Interviewer: What surface does this minibinder cover?

Designer: It lies across the beta strands and adjoining loops of a bacterial Hsp20/alpha crystallin family protein, where arginines and glutamates mix with hydrophobic side chains. All structures here are predicted, and each mutation's effect is inferred from the modelled interface, not measured.

Interviewer: The target sequence is: MDGPATTDYRDGVKLRIRGDSLRLRLTRGEVQQLRTTGRVSASTQFGARTLEYVLCSADVDAAQARFEGDCIEVTLPRSLANTWADTEQVGIEAEQGVLRLLIEKDFQCLAPRAGEEDSDTFPHPDADSGASC

The 66-residue starting binder is: GKTLEYEEISAKTIPELRKLLLAMSENGMSDPYSEKYIRKMKKMTLAMTIYDANDPGIDELLKVLQ

In silico complex, binder last:
């Protein structure tokens, strides 16, 4: 008995890069994952290689980003990440040389467009309720 | 219309950025941020959000907001 044979799970963290601006956007569930485990990630396959992008918290003095190998890793000071996760703070802003970092909560899913599978008028949005953002 | 570079956006004042982002939100040029949410944004957040939207109608919108 097969489950949904065509389920396409995209890891939730959204990455946007424009010039020297790097933005990570997390759903409510992903913020909680960062809070509880200290790490949340997503990946994109480029044939035989996979780009990973990671947000983690650690004992560092300032938010920082690193691009090594096939991985973009953004590291937040643990206390900053925890406070952000535990409050209504919108985002975390940082600069690292010319690089501008923004880590933010994705609230777009709180008002999905009509016809979206996850709209409040829906049959069950179900286990994919991470799509609430 | 044309988009703005980050430095042009970040040179604006916080009230100007809030007004712009609210107008963008109301006109479908960005995510639909509420005024309450926008008021909680620091300047860098405002600027990066406007910049990332990369909407070519921003310059015309700025003229209307003058």
């Amino acid at each position: 008995m097969d489950g949904p044979a065509t389920t396409d799970y995209r890891d939730g963290v959204k990455l946007r890069i424009r010039g020297d601006s790097l933005r990570l956007r997390l759903t409510r569930g992903e913020v909680q994952q960062l809070r509880t485990t200290g790490r949340v990630s997503a990946s994109t396959q480029f044939g035989a290689r996979t780009l990973e992008y990671v947000l983690c918290s650690a004992d560092v003095d300032a938010a920082q980003a690193r691009f090594e190998g096939d991985c973009i890793e953004v590291t937040l000071p643990r206390s900053l990440a925890n406070t952000w996760a535990d409050t209504e703070q919108v985002g975390i802003e940082a600069e690292q040389g010319v690089l501008r970092l923004l880590i933010e909560k994705d609230f777009q899913c709180l008002a999905p467009r009509a016809g979206e599978e996850d709209s409040d008028t829906f049959p069950h949005p179900d286990a994919d309720s991470g799509a609430s953002c | 219309g044309k988009t703005l570079e980050y430095e042009e956006i970040s040179a604006k004042t916080i009230p100007e950025l809030r007004k712009l982002l609210l107008a963008m939100s109301e006109n479908g040029m960005s995510d639909p941020y509420s005024e309450k949410y926008i008021r909680k944004m620091k300047k860098m957040t405002l600027a990066m959000t406007i910049y990332d939207a990369n909407d070519p109608g921003i310059d015309e919108l700025l003229k209307v907001l003058q």

Each design is made from the best one so far, the template, and compared with it. What happens with histidine in place of the binder's Asn54?

Designer: The design ranks higher and becomes the template. Asn54, in a loop, rests against the target's Arg18 and hydrogen-bonds to it, while histidine makes a backbone hydrogen bond with that arginine. These contacts alone do not explain the gain.

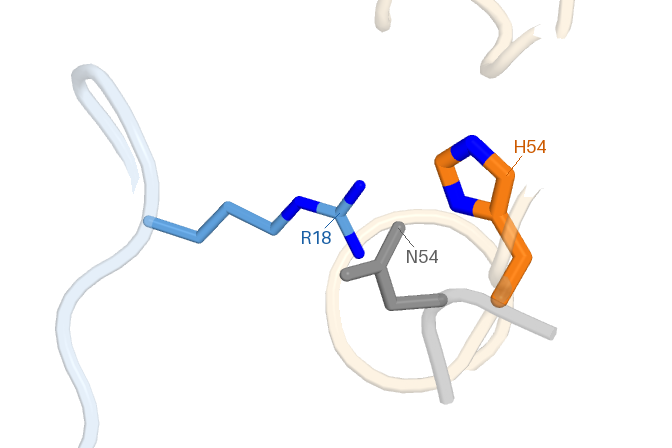
Histidine (orange) in place of Asn54 (gray), with the target's Arg18 in blue. The close-ups each come from a single predicted structure, whose polar contacts are dashed; the description keeps to bonds found in a majority of the models.

Interviewer: What about leucine in place of Asp52?

Designer: That is expected to hurt badly, so aspartate stays. From helix 4, Asp52 forms salt bridges with the target's Arg16 and Arg23 and a backbone hydrogen bond with Arg18. With leucine, the binder cannot be placed reliably, probably because these arginines lose their negative partner.

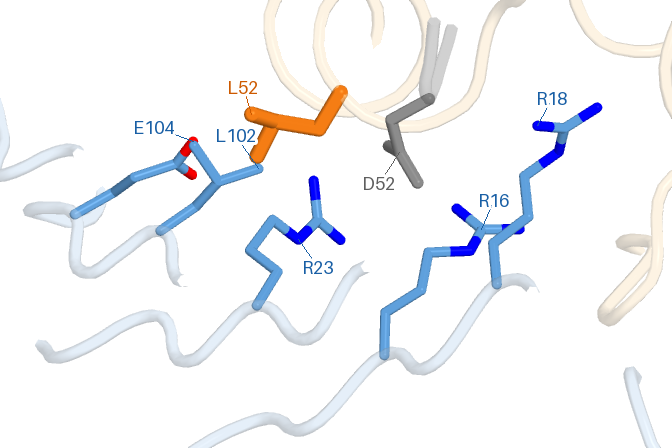
Leucine in place of Asp52, with the target's Arg16, Arg18 and Arg23.

Interviewer: And asparagine in place of Asp31?

Designer: The modelled interaction gets weaker, and the mutation is dropped. This loop aspartate forms a salt bridge with the target's Arg25. Asparagine, similar in shape but neutral, only grazes the target's Arg25, Phe107 and Gln108. The binder's Asp52 also stops packing against the target's Arg23.

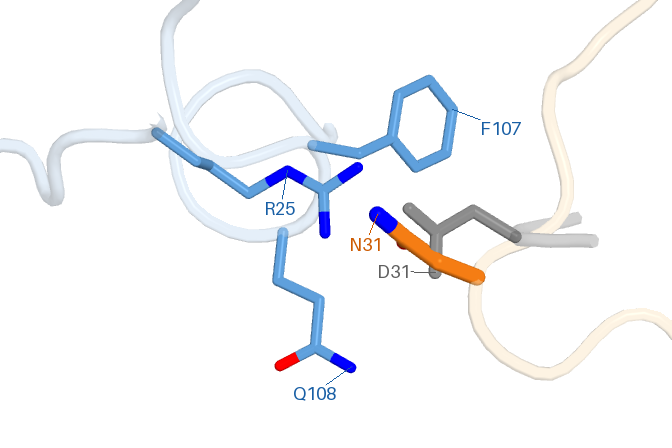
Asparagine in place of Asp31, with the old binder overlaid on the new pose and the target's Arg25, Phe107 and Gln108 shown.

Interviewer: How does leucine in place of Tyr6 fare?

Designer: It ranks far lower, so tyrosine remains. Tyr6, in helix 1, lies against the target's Arg100, whereas the leucine design has no dependable pose. A flat aromatic ring may offer the arginine a surface that a shorter, branched side chain cannot.

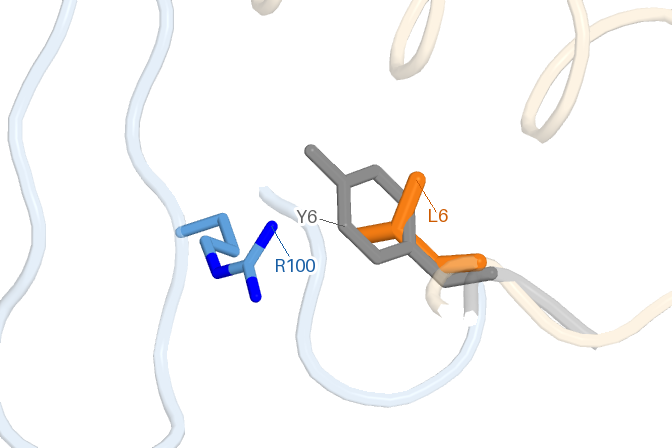
Leucine in place of Tyr6, with the target's Arg100.

Interviewer: What does glutamate in place of Lys36 do?

Designer: The ranking hardly moves, and the template stands. Lys36, in helix 3, touches the target's Asp126. Glutamate puts a like charge near that aspartate, but the binder's Asp31 gains a salt bridge with the target's Arg16, so the effects may cancel.

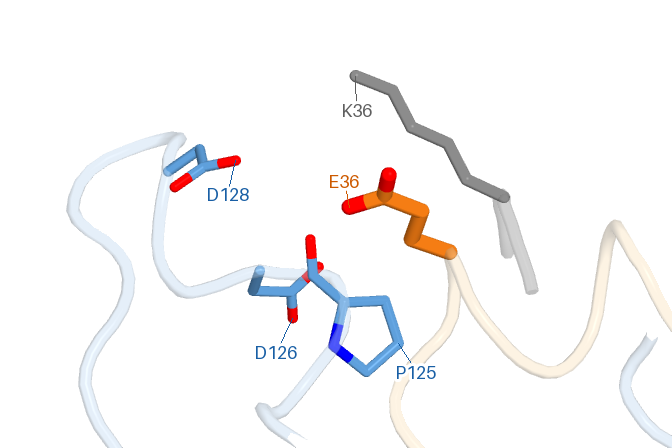
Glutamate in place of Lys36, with the target's Pro125, Asp126 and Asp128.

Interviewer: And threonine in place of His54?

Designer: This is a poorer predicted binder, so histidine stays. His54 has its backbone hydrogen bond with the target's Arg18, but the threonine design's placement is too uncertain to say what replaces it.

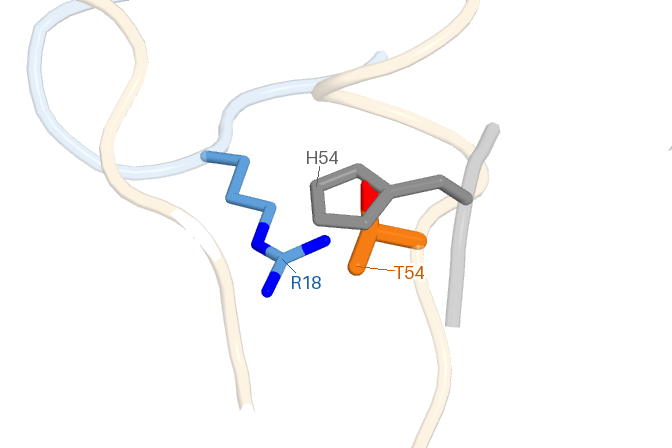
Threonine in place of His54, with the target's Arg18.

Interviewer: What about histidine in place of Thr45?

Designer: The modelled interface improves greatly, making this the new template. Thr45, in helix 4, contacts the target's Glu93 and Leu102 and hydrogen-bonds to Glu93. Histidine still touches both, reaches the target's Val90 and hydrogen-bonds to Glu104 instead. The binder's Lys40 also settles against Val90. A larger ring with polar nitrogens seems to suit this partly greasy, partly acidic patch.

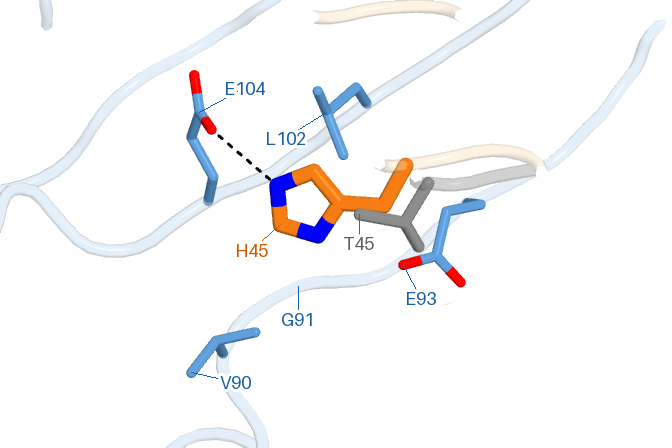
Histidine in place of Thr45, with the target's Val90, Glu93, Leu102 and Glu104.

Interviewer: How does isoleucine in place of His54 compare?

Designer: It ranks lower and is set aside. The backbone hydrogen bond with the target's Arg18 survives, so the contacts give no clear cause. Isoleucine and threonine both branch close to the backbone, which this loop may accommodate poorly.

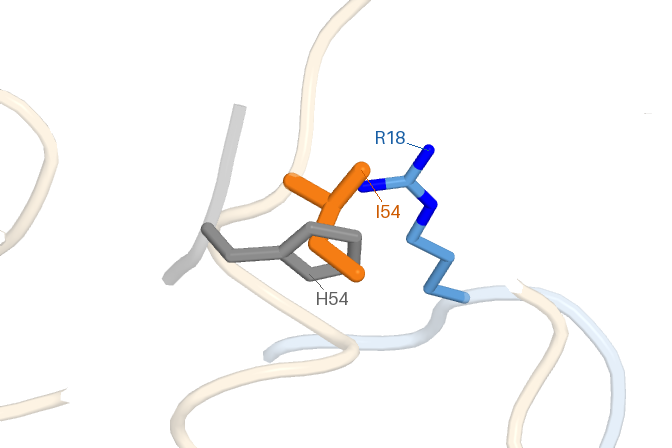
Isoleucine in place of His54, with the target's Arg18.

Interviewer: And methionine in place of Tyr51?

Designer: The modelled interface deteriorates, so tyrosine is kept. Tyr51, in helix 4, packs against the target's Arg18 and Ser21 and makes a backbone hydrogen bond with Arg18. Methionine retains only that bond. The binder's His45 and Thr49 gain hydrogen bonds, but its Met48, Asp52 and His54 each lose a contact, with the target's Leu101, Arg23 and Arg18 respectively.

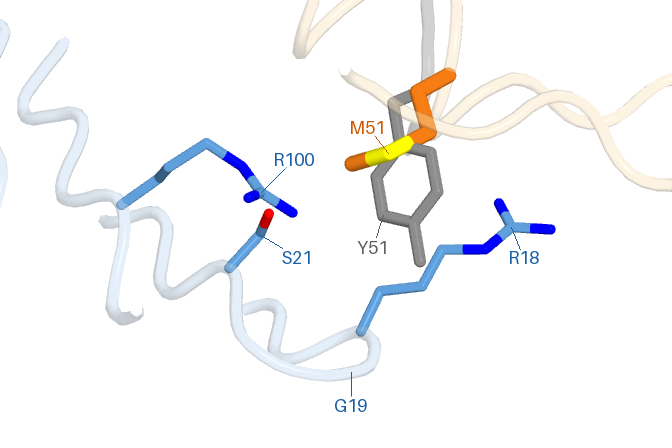
Methionine in place of Tyr51, with the target's Arg18 and Ser21.

Interviewer: What comes of asparagine in place of Tyr37?

Designer: It ranks about level, leaving the template unchanged. Tyr37, in helix 3, covers the target's Val90 and Phe107 and hydrogen-bonds to the backbone of Lys105. Asparagine keeps only the Phe107 contact. Shifts elsewhere may compensate: the binder's Asp31 now packs against the target's Arg25, and the binder's Tyr33 trades its hydrogen bond with that arginine for one with the target's Glu104.

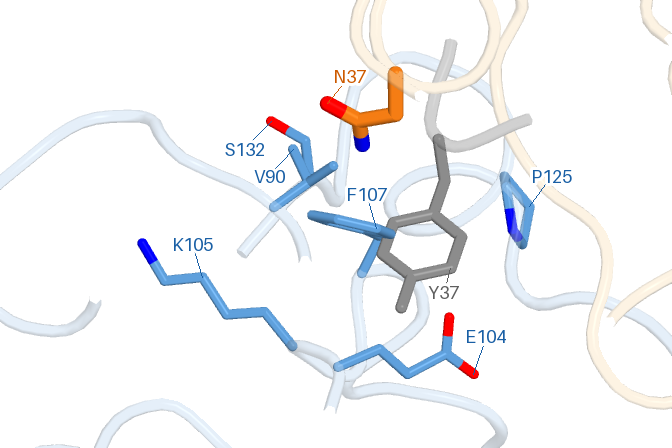
Asparagine in place of Tyr37, with the target's Val90, Lys105 and Phe107.

Interviewer: What about arginine in place of Met48?

Designer: That makes a far poorer predicted binder and is discarded. Met48, in helix 4, nestles among the target's Ser21, Arg100, Leu101 and Leu102. With arginine, no trustworthy pose emerges. A positive charge probably fits badly beside leucines and another arginine.

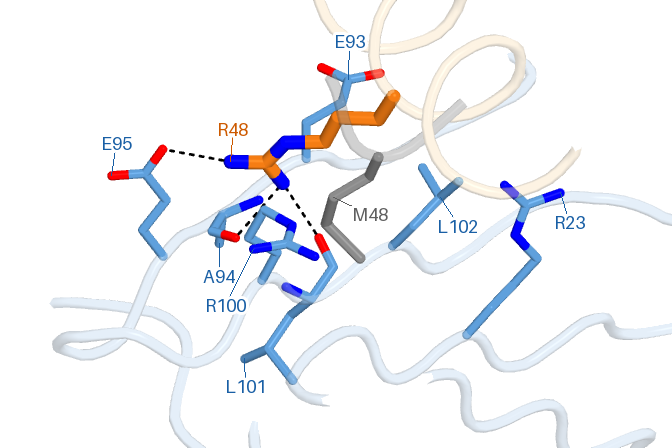
Arginine in place of Met48, with the target's Arg100, Leu101 and Leu102.

Interviewer: And leucine in place of Tyr51?

Designer: It is expected to hurt, so tyrosine stays. Leucine only brushes the target's Arg18 and gives up Ser21. The binder's Thr49 gains a hydrogen bond with the target's Arg23, but the binder's Met48, Asp52 and His54 lose the same contacts as with methionine. This suggests that tyrosine helps seat the surrounding helix in a way hydrophobicity alone cannot.

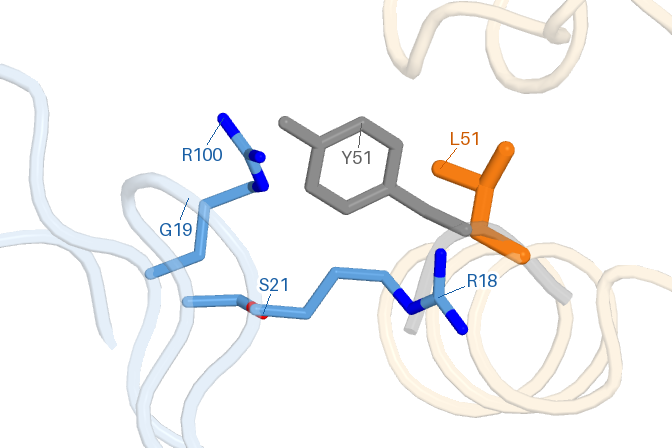
Leucine in place of Tyr51, with the target's Arg18 and Ser21.

Interviewer: How does phenylalanine in place of His45 do?

Designer: The modelled interaction gets weaker, and histidine is retained. Phenylalanine touches the target's Val90, Gly91, Glu93, Leu102 and Glu104, but cannot make histidine's hydrogen bond to Glu104. The design falls behind even though the binder's Asp31 and Tyr33 gain polar contacts, so the ring's polarity probably matters along with its size.

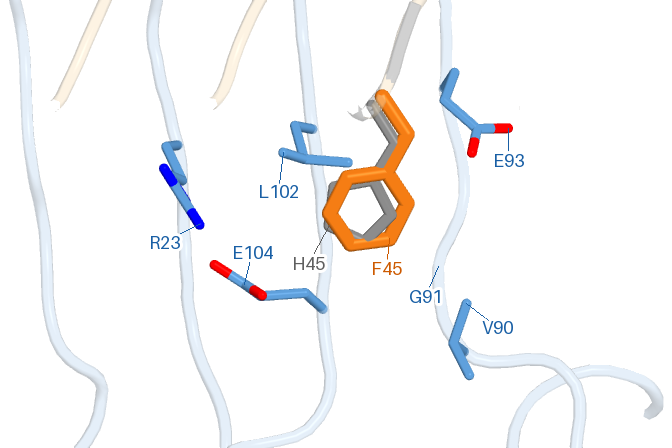
Phenylalanine in place of His45, with the target's Val90, Glu93, Leu102 and Glu104.

Interviewer: What happens with lysine in place of Asp52?

Designer: The modelled interface deteriorates sharply, so the template stands. Aspartate pairs with the target's Arg16 and Arg23, whereas the lysine design has no reliable placement. Repulsion is plausible, but neutral leucine also fares badly, which points to the missing negative charge.

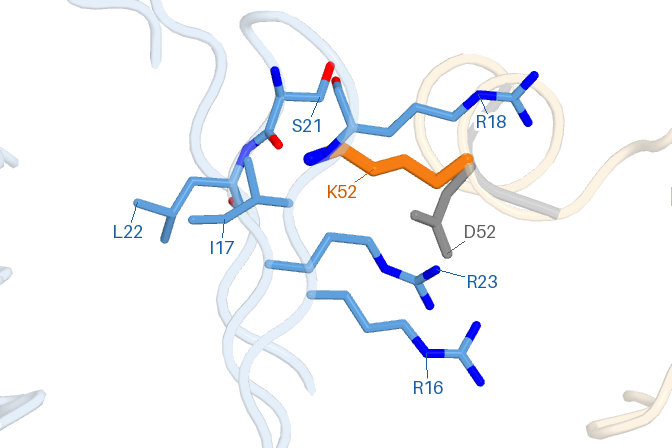
Lysine in place of Asp52, overlaid on the earlier design's pose, with the target's Arg16, Arg18 and Arg23.

Interviewer: And methionine in place of Asp31?

Designer: It is expected to make little difference and is not carried forward. The salt bridge with the target's Arg25 gives way to packing against that residue, and the binder's Tyr33 gains a hydrogen bond with the target's Glu104. Perhaps either charge pairing or packing suffices here, and asparagine offers too little of either.

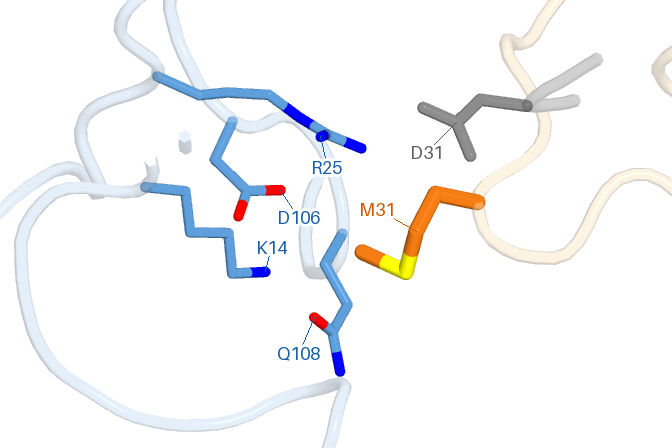
Methionine in place of Asp31, with the target's Lys14, Arg25, Asp106 and Gln108.

Interviewer: What about proline in place of Ser34?

Designer: This is a better predicted binder and becomes the template. Ser34, in a loop, has no consistent contact with the target, while proline rests against the target's Phe107. Its ring supplies a nonpolar surface and may also stiffen the loop.

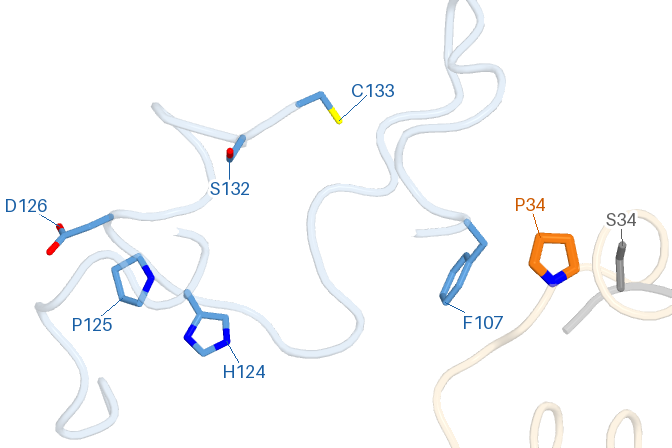
Proline in place of Ser34, with the target's Phe107, His124 and Pro125.

Interviewer: Which design comes out best overall?

Designer: The one with proline in place of Ser34, histidine in place of Thr45 and histidine in place of Asn54. It ranks far higher than the starting binder, and its interface is predicted with confidence.

Its sequence is: GKTLEYEEISAKTIPELRKLLLAMSENGMSDPYPEKYIRKMKKMHLAMTIYDAHDPGIDELLKVLQ

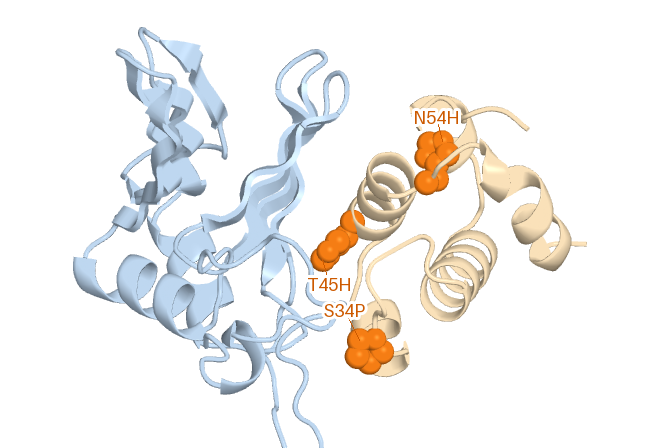
The final complex, with the target pale blue, the binder pale orange and the side chains that differ from the start as orange spheres.

Interviewer: So what does this target want from a binder?

Designer: The predictions favor an interface centred on the binder's helix 4. Its His45 provides a ring that both packs and hydrogen-bonds to the target's Glu104. The binder's Met48 brings a hydrophobic chain to the target's Leu101 and Leu102. The binder's Tyr51 sets an aromatic side chain against the target's Arg18 and Ser21, and the adjacent Asp52 offers a negative charge to the target's Arg23.

Beyond that helix, they favor the binder's aromatic Tyr6 against the target's Arg100, histidine at position 54 beside the target's Arg18, and proline at position 34 against the target's Phe107. Binder position 31 accepts aspartate or methionine, though asparagine ranks lower, and positions 36 and 37 each tolerate the one alternative tried.

The predictions argue most strongly against removing the binder's negative charge at 52, putting arginine at 48 or trading the ring at 6 for leucine. They also disfavor aliphatic side chains at 51, a purely nonpolar ring at 45 and beta-branched residues at 54.